# Reading an Antibody Interface on a PilZ Domain

The target is a PilZ domain-containing protein from Desulfoluna, and the sequence used may be only one domain of it. PilZ domains are best known as sensors of the bacterial messenger cyclic di-GMP. The binder is an antibody Fv, a VH paired with a VL, and residues are numbered sequentially along each chain.

Target sequence: MEKRKHARFNSTNLLSYACVNAENTVVQQGMGKTLDVSEGGILLETHVPIDPSHRVQLDIGFRDDVVEMTGDVAYTRTGETGRSESGIRFGEHSEKDHEVLLKFIEGFQKV

Starting design, VH and VL: VH: EVQLVESGGGLVQPGGSLRLSCAASGFTVSDYWMHWVRQAPGKGLEWVASIYTSDGRTSYADSVKGRFTISADTSKNTAYLQMNSLRAEDTAVYYCARDMGDVFYIALDYWGQGTLVTVSS VL: DIQMTQSPSSLSASVGDRVTITCRASQSISNEVAWYQQKPGKAPKLLIYSTSTLQSGVPSRFSGSRSGTDFTLTISSLQPEDFATYYCQQGYYSGNLRLTFGQGTKVEIK

Predicted starting complex, target first:
Amino acid sequence: MEKRKHARFNSTNLLSYACVNAENTVVQQGMGKTLDVSEGGILLETHVPIDPSHRVQLDIGFRDDVVEMTGDVAYTRTGETGRSESGIRFGEHSEKDHEVLLKFIEGFQKV
Amino acid sequence: EVQLVESGGGLVQPGGSLRLSCAASGFTVSDYWMHWVRQAPGKGLEWVASIYTSDGRTSYADSVKGRFTISADTSKNTAYLQMNSLRAEDTAVYYCARDMGDVFYIALDYWGQGTLVTVSS
Amino acid sequence: DIQMTQSPSSLSASVGDRVTITCRASQSISNEVAWYQQKPGKAPKLLIYSTSTLQSGVPSRFSGSRSGTDFTLTISSLQPEDFATYYCQQGYYSGNLRLTFGQGTKVEIK
């Protein structure tokens, strides 16, 4: 069975995010729920809609390793729960950061 | 069922204008990135423009930027391509296509039949 | 822009043959390549997205794979209806959404 089709909440799904404007100023921040994630991006559920004109900084962590991933908003929509969902595509990042992302993905996919 | 129907193609002189329409059914245009892709006779596929009507973002290929405008009318569930200052190299079949709407994947899951634009004296 | 260099430009094959088509990206990308089939006079049809995931209704003889920046479409046993032109496509963000197609591979009857 597809694990994500029946995903359950757990603490590994929560992450910190910040939205940054063109002047590099944080204009929104909070915690979001990871609904899905891949090497190229993340689907994030938030209580407050994310303005698609802003860059999104995400703290991606696995155990003691935390890296900041920055991405652009591909999609914004209202999810089935009525909360905001934002599809965020990761920008260029270092090999070291990518390794942490891969471990985060692996941990997210385990049930 | 998802359907996309292009219209508005035809013969036009260089420097002229045309407006293409893409009438969508079976889905709401504002929920998806919509794309125009063209194909010159005997040639490959070339991306032209994209729009996400929910927030109004647009993107254009360098070859058409400043001359073409992509837009949409959500009340008619229709996307448009306004083509100005047309050149002979704009001669192509113009396809309208829907992005599959997946945050991770950029792929065009439904295409219209295409409409032919011929730019010739 | 990221360039997608597709090879070969054309190939001749017989029914039952294994056919391999390759696209090379000009820089490192994730698993975000799609493949399309186009028959003469028709619109392209999505076959594969995310490098290896088959679109609904696409026969299992089609498969996709990646090695580094090389992405491959394979038809394990060519059927008469598979004679067509195939395109790879990559999309990415650089301030805004961008799409790039390979130049196409025409698969012809030997």

The site poses a mixed chemical problem. Its strands offer nonpolar side chains (Val37, Ile42, Leu43, Val73, Ala74) beside the aromatic Tyr75 and the positively charged Arg89. Around them lie acidic residues, Glu39, Glu92 and Glu95, and the histidines His93 and His98. A binder has to bury grease, answer charge and use exposed backbone all at once.

In the starting model, VH covers the strands. Trp33, Tyr52 and Asp99 meet the target's Tyr75, Arg57 reaches the backbone of Val73 and Ala74, and Phe104 sits among Asp36, Val37, Ser38, Gly41 and Ile42. VL contributes Glu32, which pairs with the target's Arg89, and Tyr93, which lies against Asp72, Ala74 and Arg89.

All structures here are modelled, and every verdict on binding is a prediction drawn from a score of the modelled interface, not a measurement.

Each step is compared with the incumbent, the best design so far.

## Step 1. VL position 31

The swap is methionine in place of Asn31 in CDR-L1 of VL. Predicted affinity falls, and the incumbent stays. Asn31 makes only marginal contact with the target's Glu39, and the model cannot place Met31 reliably. So slight a contact does not explain the drop.

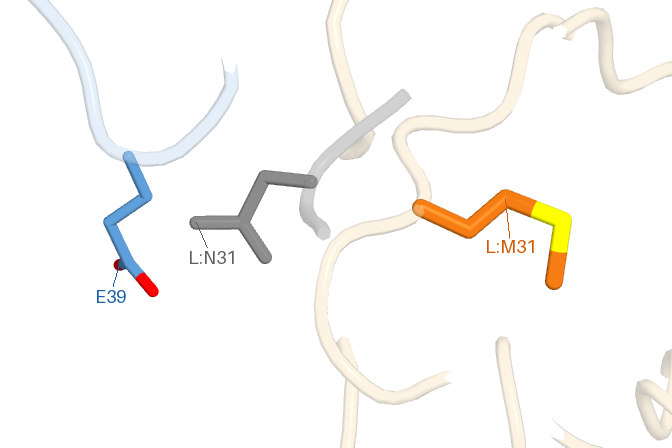
VL Asn31 (gray) and its replacement methionine (orange), the variant laid onto the earlier design's pose, with the target's Glu39 in blue. Here and below, any dashes link polar atoms that lie close in one sampled model; the text counts only contacts that most of the models share.

## Step 2. VH positions 102 and 104

Two swaps in CDR-H3 of VH arrive together: glutamate in place of Asp102 and tyrosine in place of Phe104. The pair is predicted to bind more weakly, so the incumbent is kept. Asp102 only grazes the target's Tyr75, whereas Phe104 is buried against Asp36, Val37, Ser38, Gly41 and Ile42, and its backbone hydrogen-bonds to Arg89. Neither new residue has a dependable position. Tyrosine's added hydroxyl may suit this partly greasy pocket poorly, but the step cannot separate the two swaps.

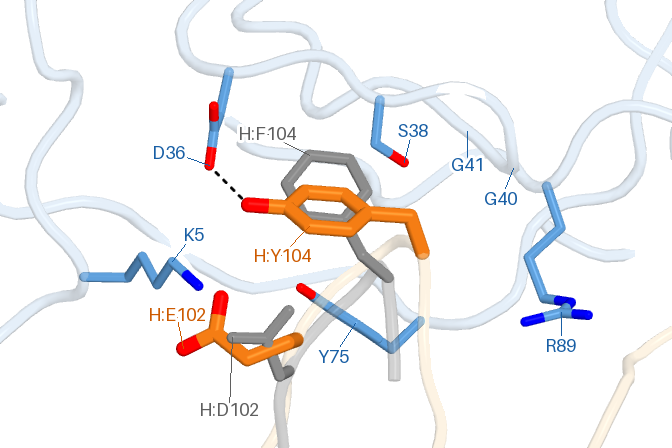
VH Phe104 to tyrosine and Asp102 to glutamate, with the target's Lys5, Asp36, Ser38, Gly40, Gly41, Tyr75 and Arg89.

## Step 3. VL position 27

The swap is arginine in place of Gln27 in CDR-L1 of VL. The modelled interface improves, and Arg27 joins the incumbent. Gln27 has no lasting contact with the target; Arg27 comes just within reach of Glu92. Opposite charges probably help, though the contact is thin. The gain also comes despite two losses at the target's Arg89: the hydrogen bond from the backbone of VH Phe104 and the salt bridge from VL Glu32.

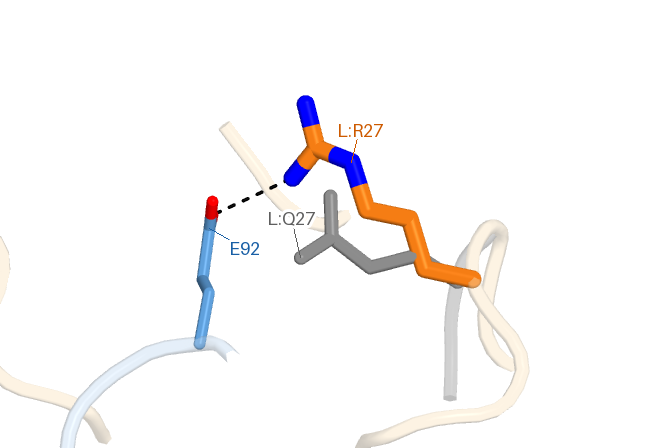
VL Gln27 to arginine, the old binder laid onto the new pose, with the target's Glu92.

## Step 4. VH positions 33 and 105

Two VH swaps come together: tyrosine in place of Trp33 in CDR-H1 and valine in place of Tyr105 in CDR-H3. Computed binding goes down steeply, and the incumbent stands. The Trp33 side chain lies against the target's Tyr75 and hydrogen-bonds to the backbone of Ala74, while the backbone of Tyr105 hydrogen-bonds to Arg89. The variant's model settles neither new residue. Both swaps shrink an aromatic or remove it, which may cost packing, but the blame cannot be divided.

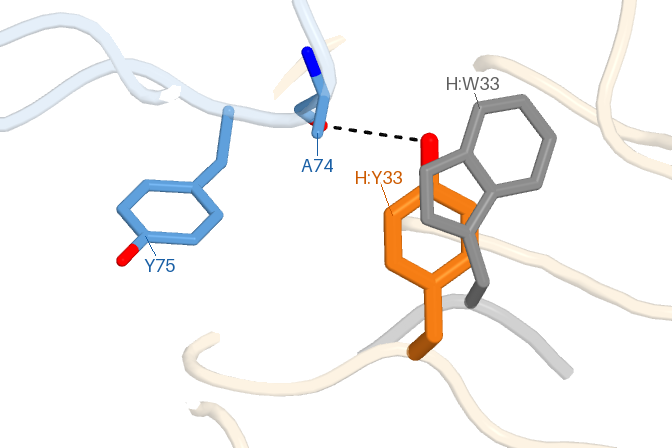
VH Trp33 to tyrosine, with the target's Ala74 and Tyr75.

## Step 5. VL position 31

The swap is methionine in place of Asn31 in VL, now alongside Arg27. It is predicted to bind much more weakly, and Asn31 is retained. In this incumbent Asn31 has no lasting contact with the target, and Met31 again lacks a trustworthy placement. The contacts offer no explanation for so large a fall.

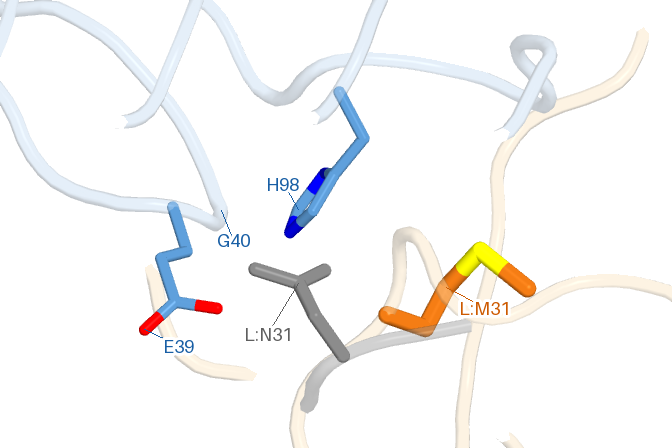
VL Asn31 to methionine, the variant laid onto the earlier design's pose, with the target's Glu39, Gly40 and His98.

## Step 6. VL positions 29 and 95

Two VL swaps are made at once: lysine in place of Ile29 in CDR-L1 and serine in place of Gly95 in CDR-L3. The modelled interface deteriorates badly, and neither is carried forward. Ile29 rests on the target's Glu92, while Gly95 has only a fleeting contact with Asp72. Neither replacement can be located with confidence. Losing a nonpolar side chain at position 29 may matter, but Gly95 changes too, so the cause stays open.

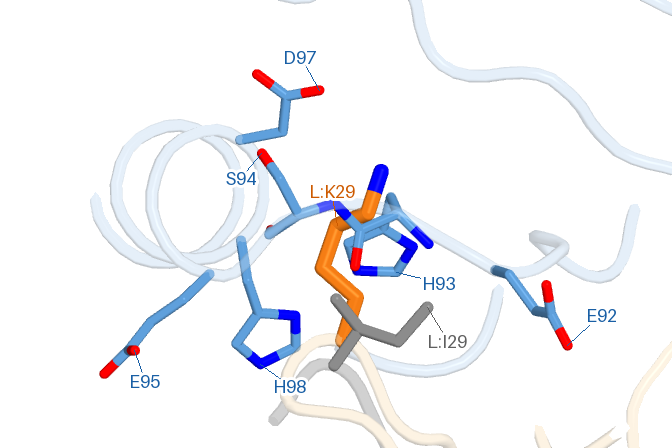
VL Ile29 to lysine, the variant laid onto the earlier design's pose, with the target's Glu92, His93, Ser94, Glu95, Asp97 and His98.

## Step 7. VH position 99

The swap is glycine in place of Asp99 in CDR-H3 of VH. Predicted affinity falls sharply, and Asp99 remains. It hydrogen-bonds to the target's Tyr75, and the model finds no reliable pose for Gly99. Glycine has no side chain with which to replace that polar partner, a likely reason for the loss.

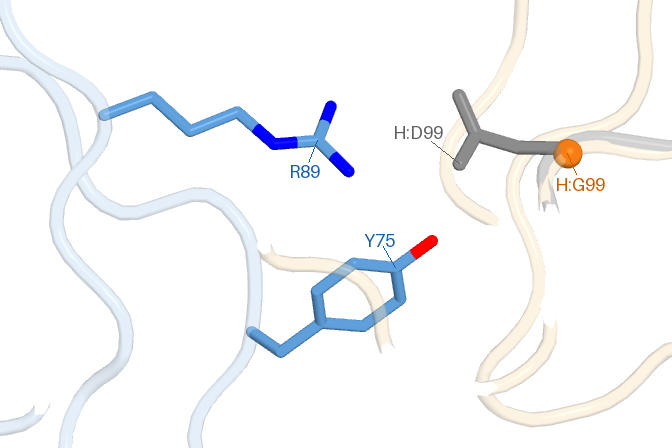
VH Asp99 to glycine, the variant laid onto the earlier design's pose, with the target's Tyr75 and Arg89.

## Step 8. VH position 57

The swap is tyrosine in place of Arg57 in CDR-H2 of VH. It is expected to reduce affinity by a wide margin, so Arg57 is kept. The arginine side chain hydrogen-bonds to the backbone of the target's Val73 and Ala74. Where Tyr57 would sit is uncertain. It lacks arginine's charged, hydrogen-bond-rich end, which plausibly accounts for the drop.

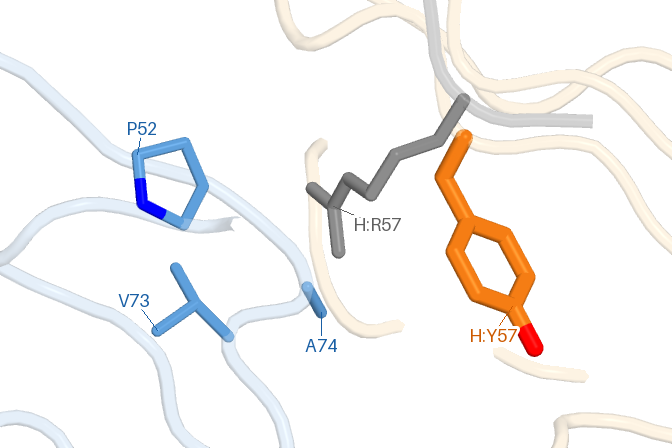
VH Arg57 to tyrosine, the variant laid onto the earlier design's pose, with the target's Pro52, Val73 and Ala74.

## Step 9. VL position 27

The swap is leucine in place of Arg27 in VL. Computed binding goes down by a large amount, and the arginine holds its place. Arg27 touches the target's Glu92 only lightly, and Leu27 has no clear position in the model. Leucine brings no charge to an acidic neighbour, which probably counts against it.

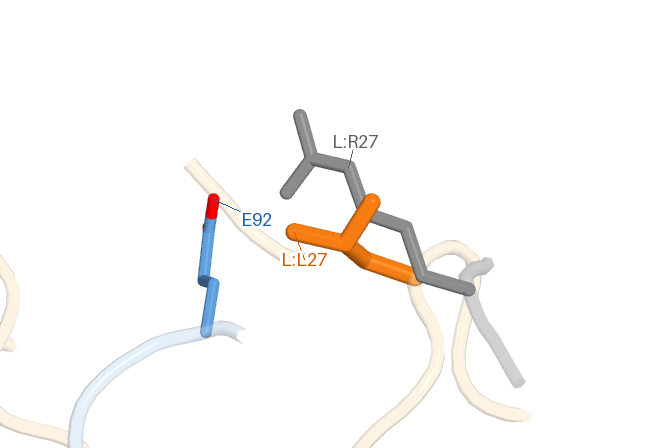
VL Arg27 to leucine, the variant laid onto the earlier design's pose, with the target's Glu92.

## Step 10. VH position 104 and VL position 93

Two swaps come together: leucine in place of VH Phe104 and phenylalanine in place of VL Tyr93. The pair is predicted to bind more tightly, and both enter the incumbent. Leu104 keeps the contacts of Phe104 with Asp36, Val37, Ser38, Gly41 and Ile42, adds Leu43, and gains a backbone hydrogen bond to Arg89. Phe93 still lies against Asp72, Ala74 and Arg89 but gives up tyrosine's hydrogen bond to Arg89.

Elsewhere, VL Glu32 regains its salt bridge with Arg89, while the backbone of VH Val103 loses a hydrogen bond to it. The wider nonpolar contact at 104 may help, but the gain belongs to the pair.

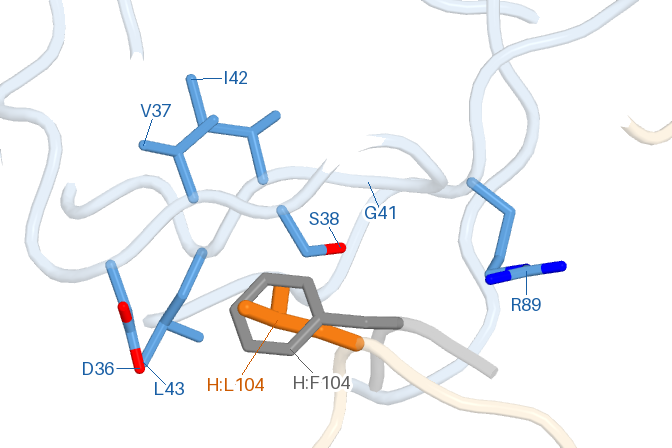
VH Phe104 to leucine, with the target's Asp36, Val37, Ser38, Gly41, Ile42, Leu43 and Arg89.

## Step 11. VH positions 33 and 105

Two VH swaps are combined: leucine in place of Trp33 and glycine in place of Tyr105. The modelled interface deteriorates severely, and the incumbent is unchanged. Trp33 still engages Tyr75 and the backbone of Ala74, and Tyr105 now packs against the target's Ser38. The model is unsure of both replacements. Each removes an aromatic ring, a plausible cost, though their shares cannot be told apart.

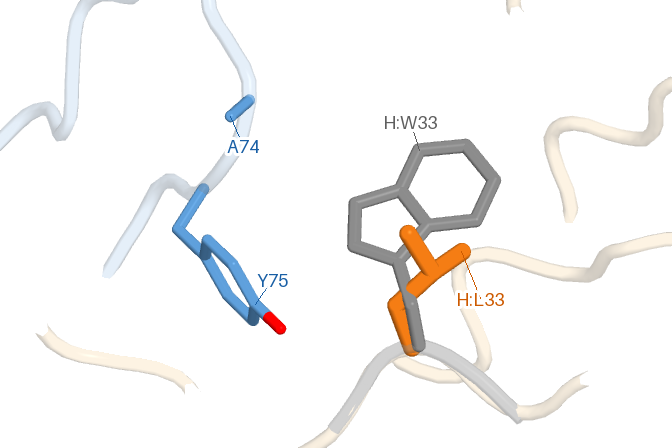
VH Trp33 to leucine, the variant laid onto the earlier design's pose, with the target's Ala74 and Tyr75.

## Step 12. VH position 57

The swap is leucine in place of Arg57 in VH. Predicted affinity falls a long way, and Arg57 stays. Its side chain still holds the backbone of the target's Val73 and Ala74, and no firm placement emerges for Leu57. A nonpolar side chain cannot make those hydrogen bonds, which is probably much of the problem.

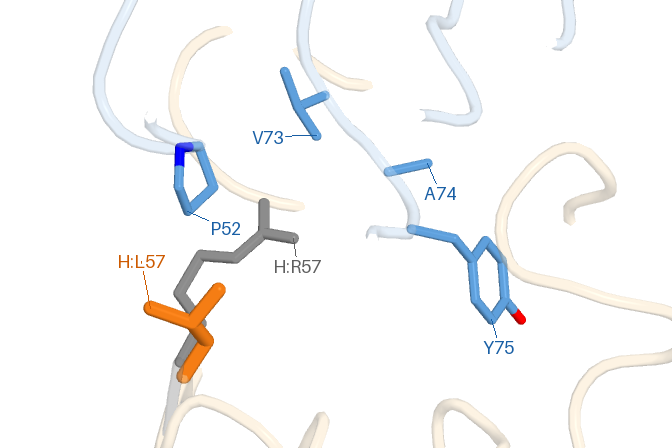
VH Arg57 to leucine, the variant laid onto the earlier design's pose, with the target's Pro52, Val73, Ala74 and Tyr75.

## Step 13. VH position 105

The swap is phenylalanine in place of Tyr105 in VH. Computed binding is essentially unchanged, and the incumbent keeps its tyrosine. Both residues pack on the target's Ser38. The hydroxyl therefore seems to add little here.

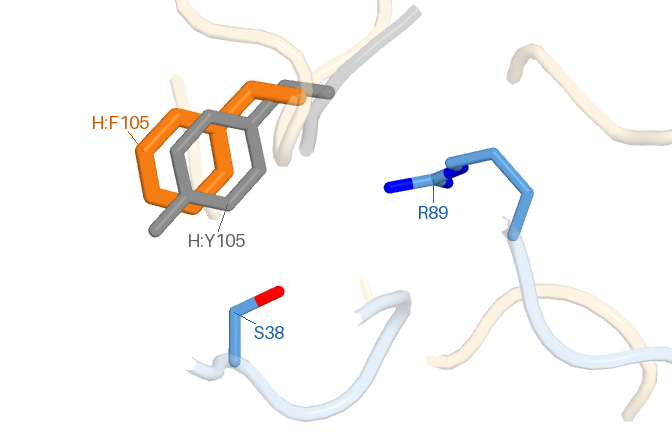
VH Tyr105 to phenylalanine, with the target's Ser38 and Arg89.

## Step 14. VH position 52

The swap is methionine in place of Tyr52 in CDR-H2 of VH. It is expected to enhance affinity, and Met52 is carried forward. Tyr52 packs on the target's Tyr75 and hydrogen-bonds through its side chain to the backbone of Thr76. Met52 keeps the packing and loses the hydrogen bond. Nonpolar contact with Tyr75 appears to be enough, although the contacts do not show why methionine does better.

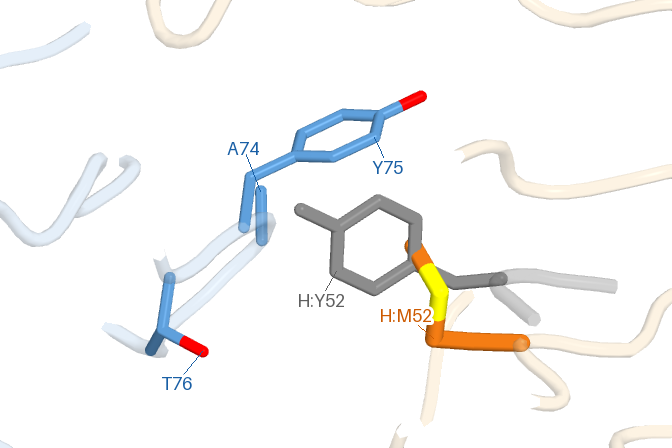
VH Tyr52 to methionine, with the target's Ala74, Tyr75 and Thr76.

## Step 15. VL positions 29 and 50

Two VL swaps are paired: threonine in place of Ile29 in CDR-L1 and threonine in place of Ser50 in CDR-L2. Predicted affinity falls, and neither is kept. Ile29 packs on the target's Glu92, but Thr29 has no lasting contact; position 50 has none before or after. Two contacts also vanish elsewhere: VH Tyr105 with Ser38, and the VL Glu32 side chain with the backbone of Gly40. Threonine's smaller, more polar side chain may explain the lost packing at 29, but the swaps are not separated.

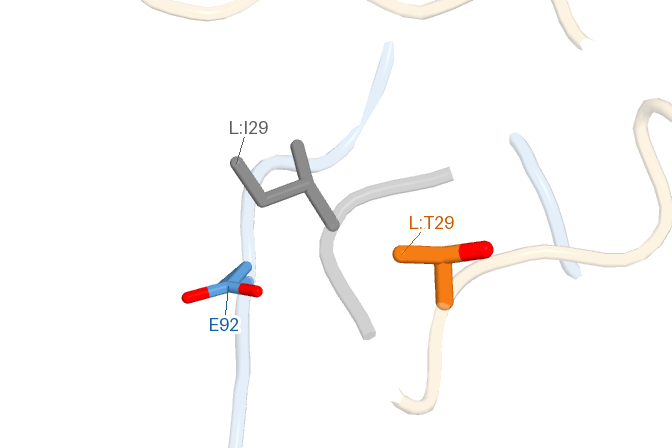
VL Ile29 to threonine, with the target's Glu92.

## Step 16. VL position 31

The swap is methionine in place of Asn31 in VL, in an incumbent that now carries Arg27, Phe93, and VH Met52 and Leu104. This time it is predicted to bind more tightly, and Met31 is adopted. Asn31 and Met31 both pack on the target's His98, so the contact list does not account for the gain. The same swap fared worse in two earlier backgrounds, so its value seems to depend on its surroundings.

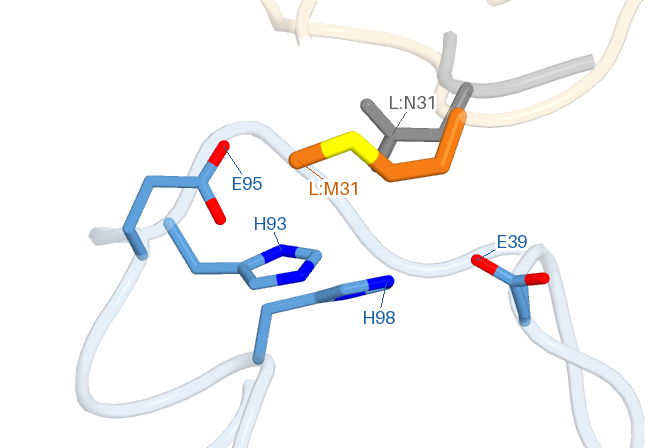
VL Asn31 to methionine, with the target's Glu39, His93, Glu95 and His98.

## The best design

The design from step 16 is the best overall, and its predicted affinity is far above that of the start. It carries Met52 and Leu104 in VH, and Arg27, Met31 and Phe93 in VL. In its model, Arg27 forms a full salt bridge with the target's Glu92.

Final design, VH and VL: VH: EVQLVESGGGLVQPGGSLRLSCAASGFTVSDYWMHWVRQAPGKGLEWVASIMTSDGRTSYADSVKGRFTISADTSKNTAYLQMNSLRAEDTAVYYCARDMGDVLYIALDYWGQGTLVTVSS VL: DIQMTQSPSSLSASVGDRVTITCRASRSISMEVAWYQQKPGKAPKLLIYSTSTLQSGVPSRFSGSRSGTDFTLTISSLQPEDFATYYCQQGYFSGNLRLTFGQGTKVEIK

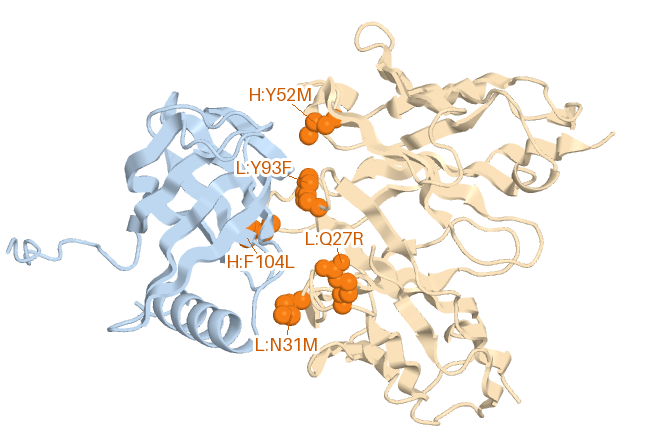
The whole final complex, with the target in pale blue, the binder in pale orange, and the side chains that differ from the start as orange spheres.

## What this target wants from a binder

The predictions favor a VH that covers the strands with a few well-matched side chains. Position 57 wants arginine for the backbone of Val73 and Ala74; tyrosine and leucine both fare far worse. Position 99 wants aspartate facing Tyr75, and glycine is one to avoid. Position 52 does better with methionine than with tyrosine against that same Tyr75.

Position 104 appears to favor a nonpolar side chain, with leucine in the best design and tyrosine in a losing one, but each was tested with a partner swap. Trp33 is best left alone, since both replacements lost heavily, though always alongside a change at 105. Position 105 accepts tyrosine or phenylalanine equally; valine and glycine appeared only in those losing pairs.

On VL, position 27 favors arginine beside the acidic Glu92, over both glutamine and leucine. Ile29 looks worth keeping, with the caution that lysine and threonine were each tried with a second swap. Phenylalanine at 93 is acceptable, but its own effect is unknown. Methionine at 31 is favored only in the final background, so it should be retested whenever its neighbours change. Glu32, never varied, pairs with the target's Arg89 in the final model and is a sensible residue to preserve.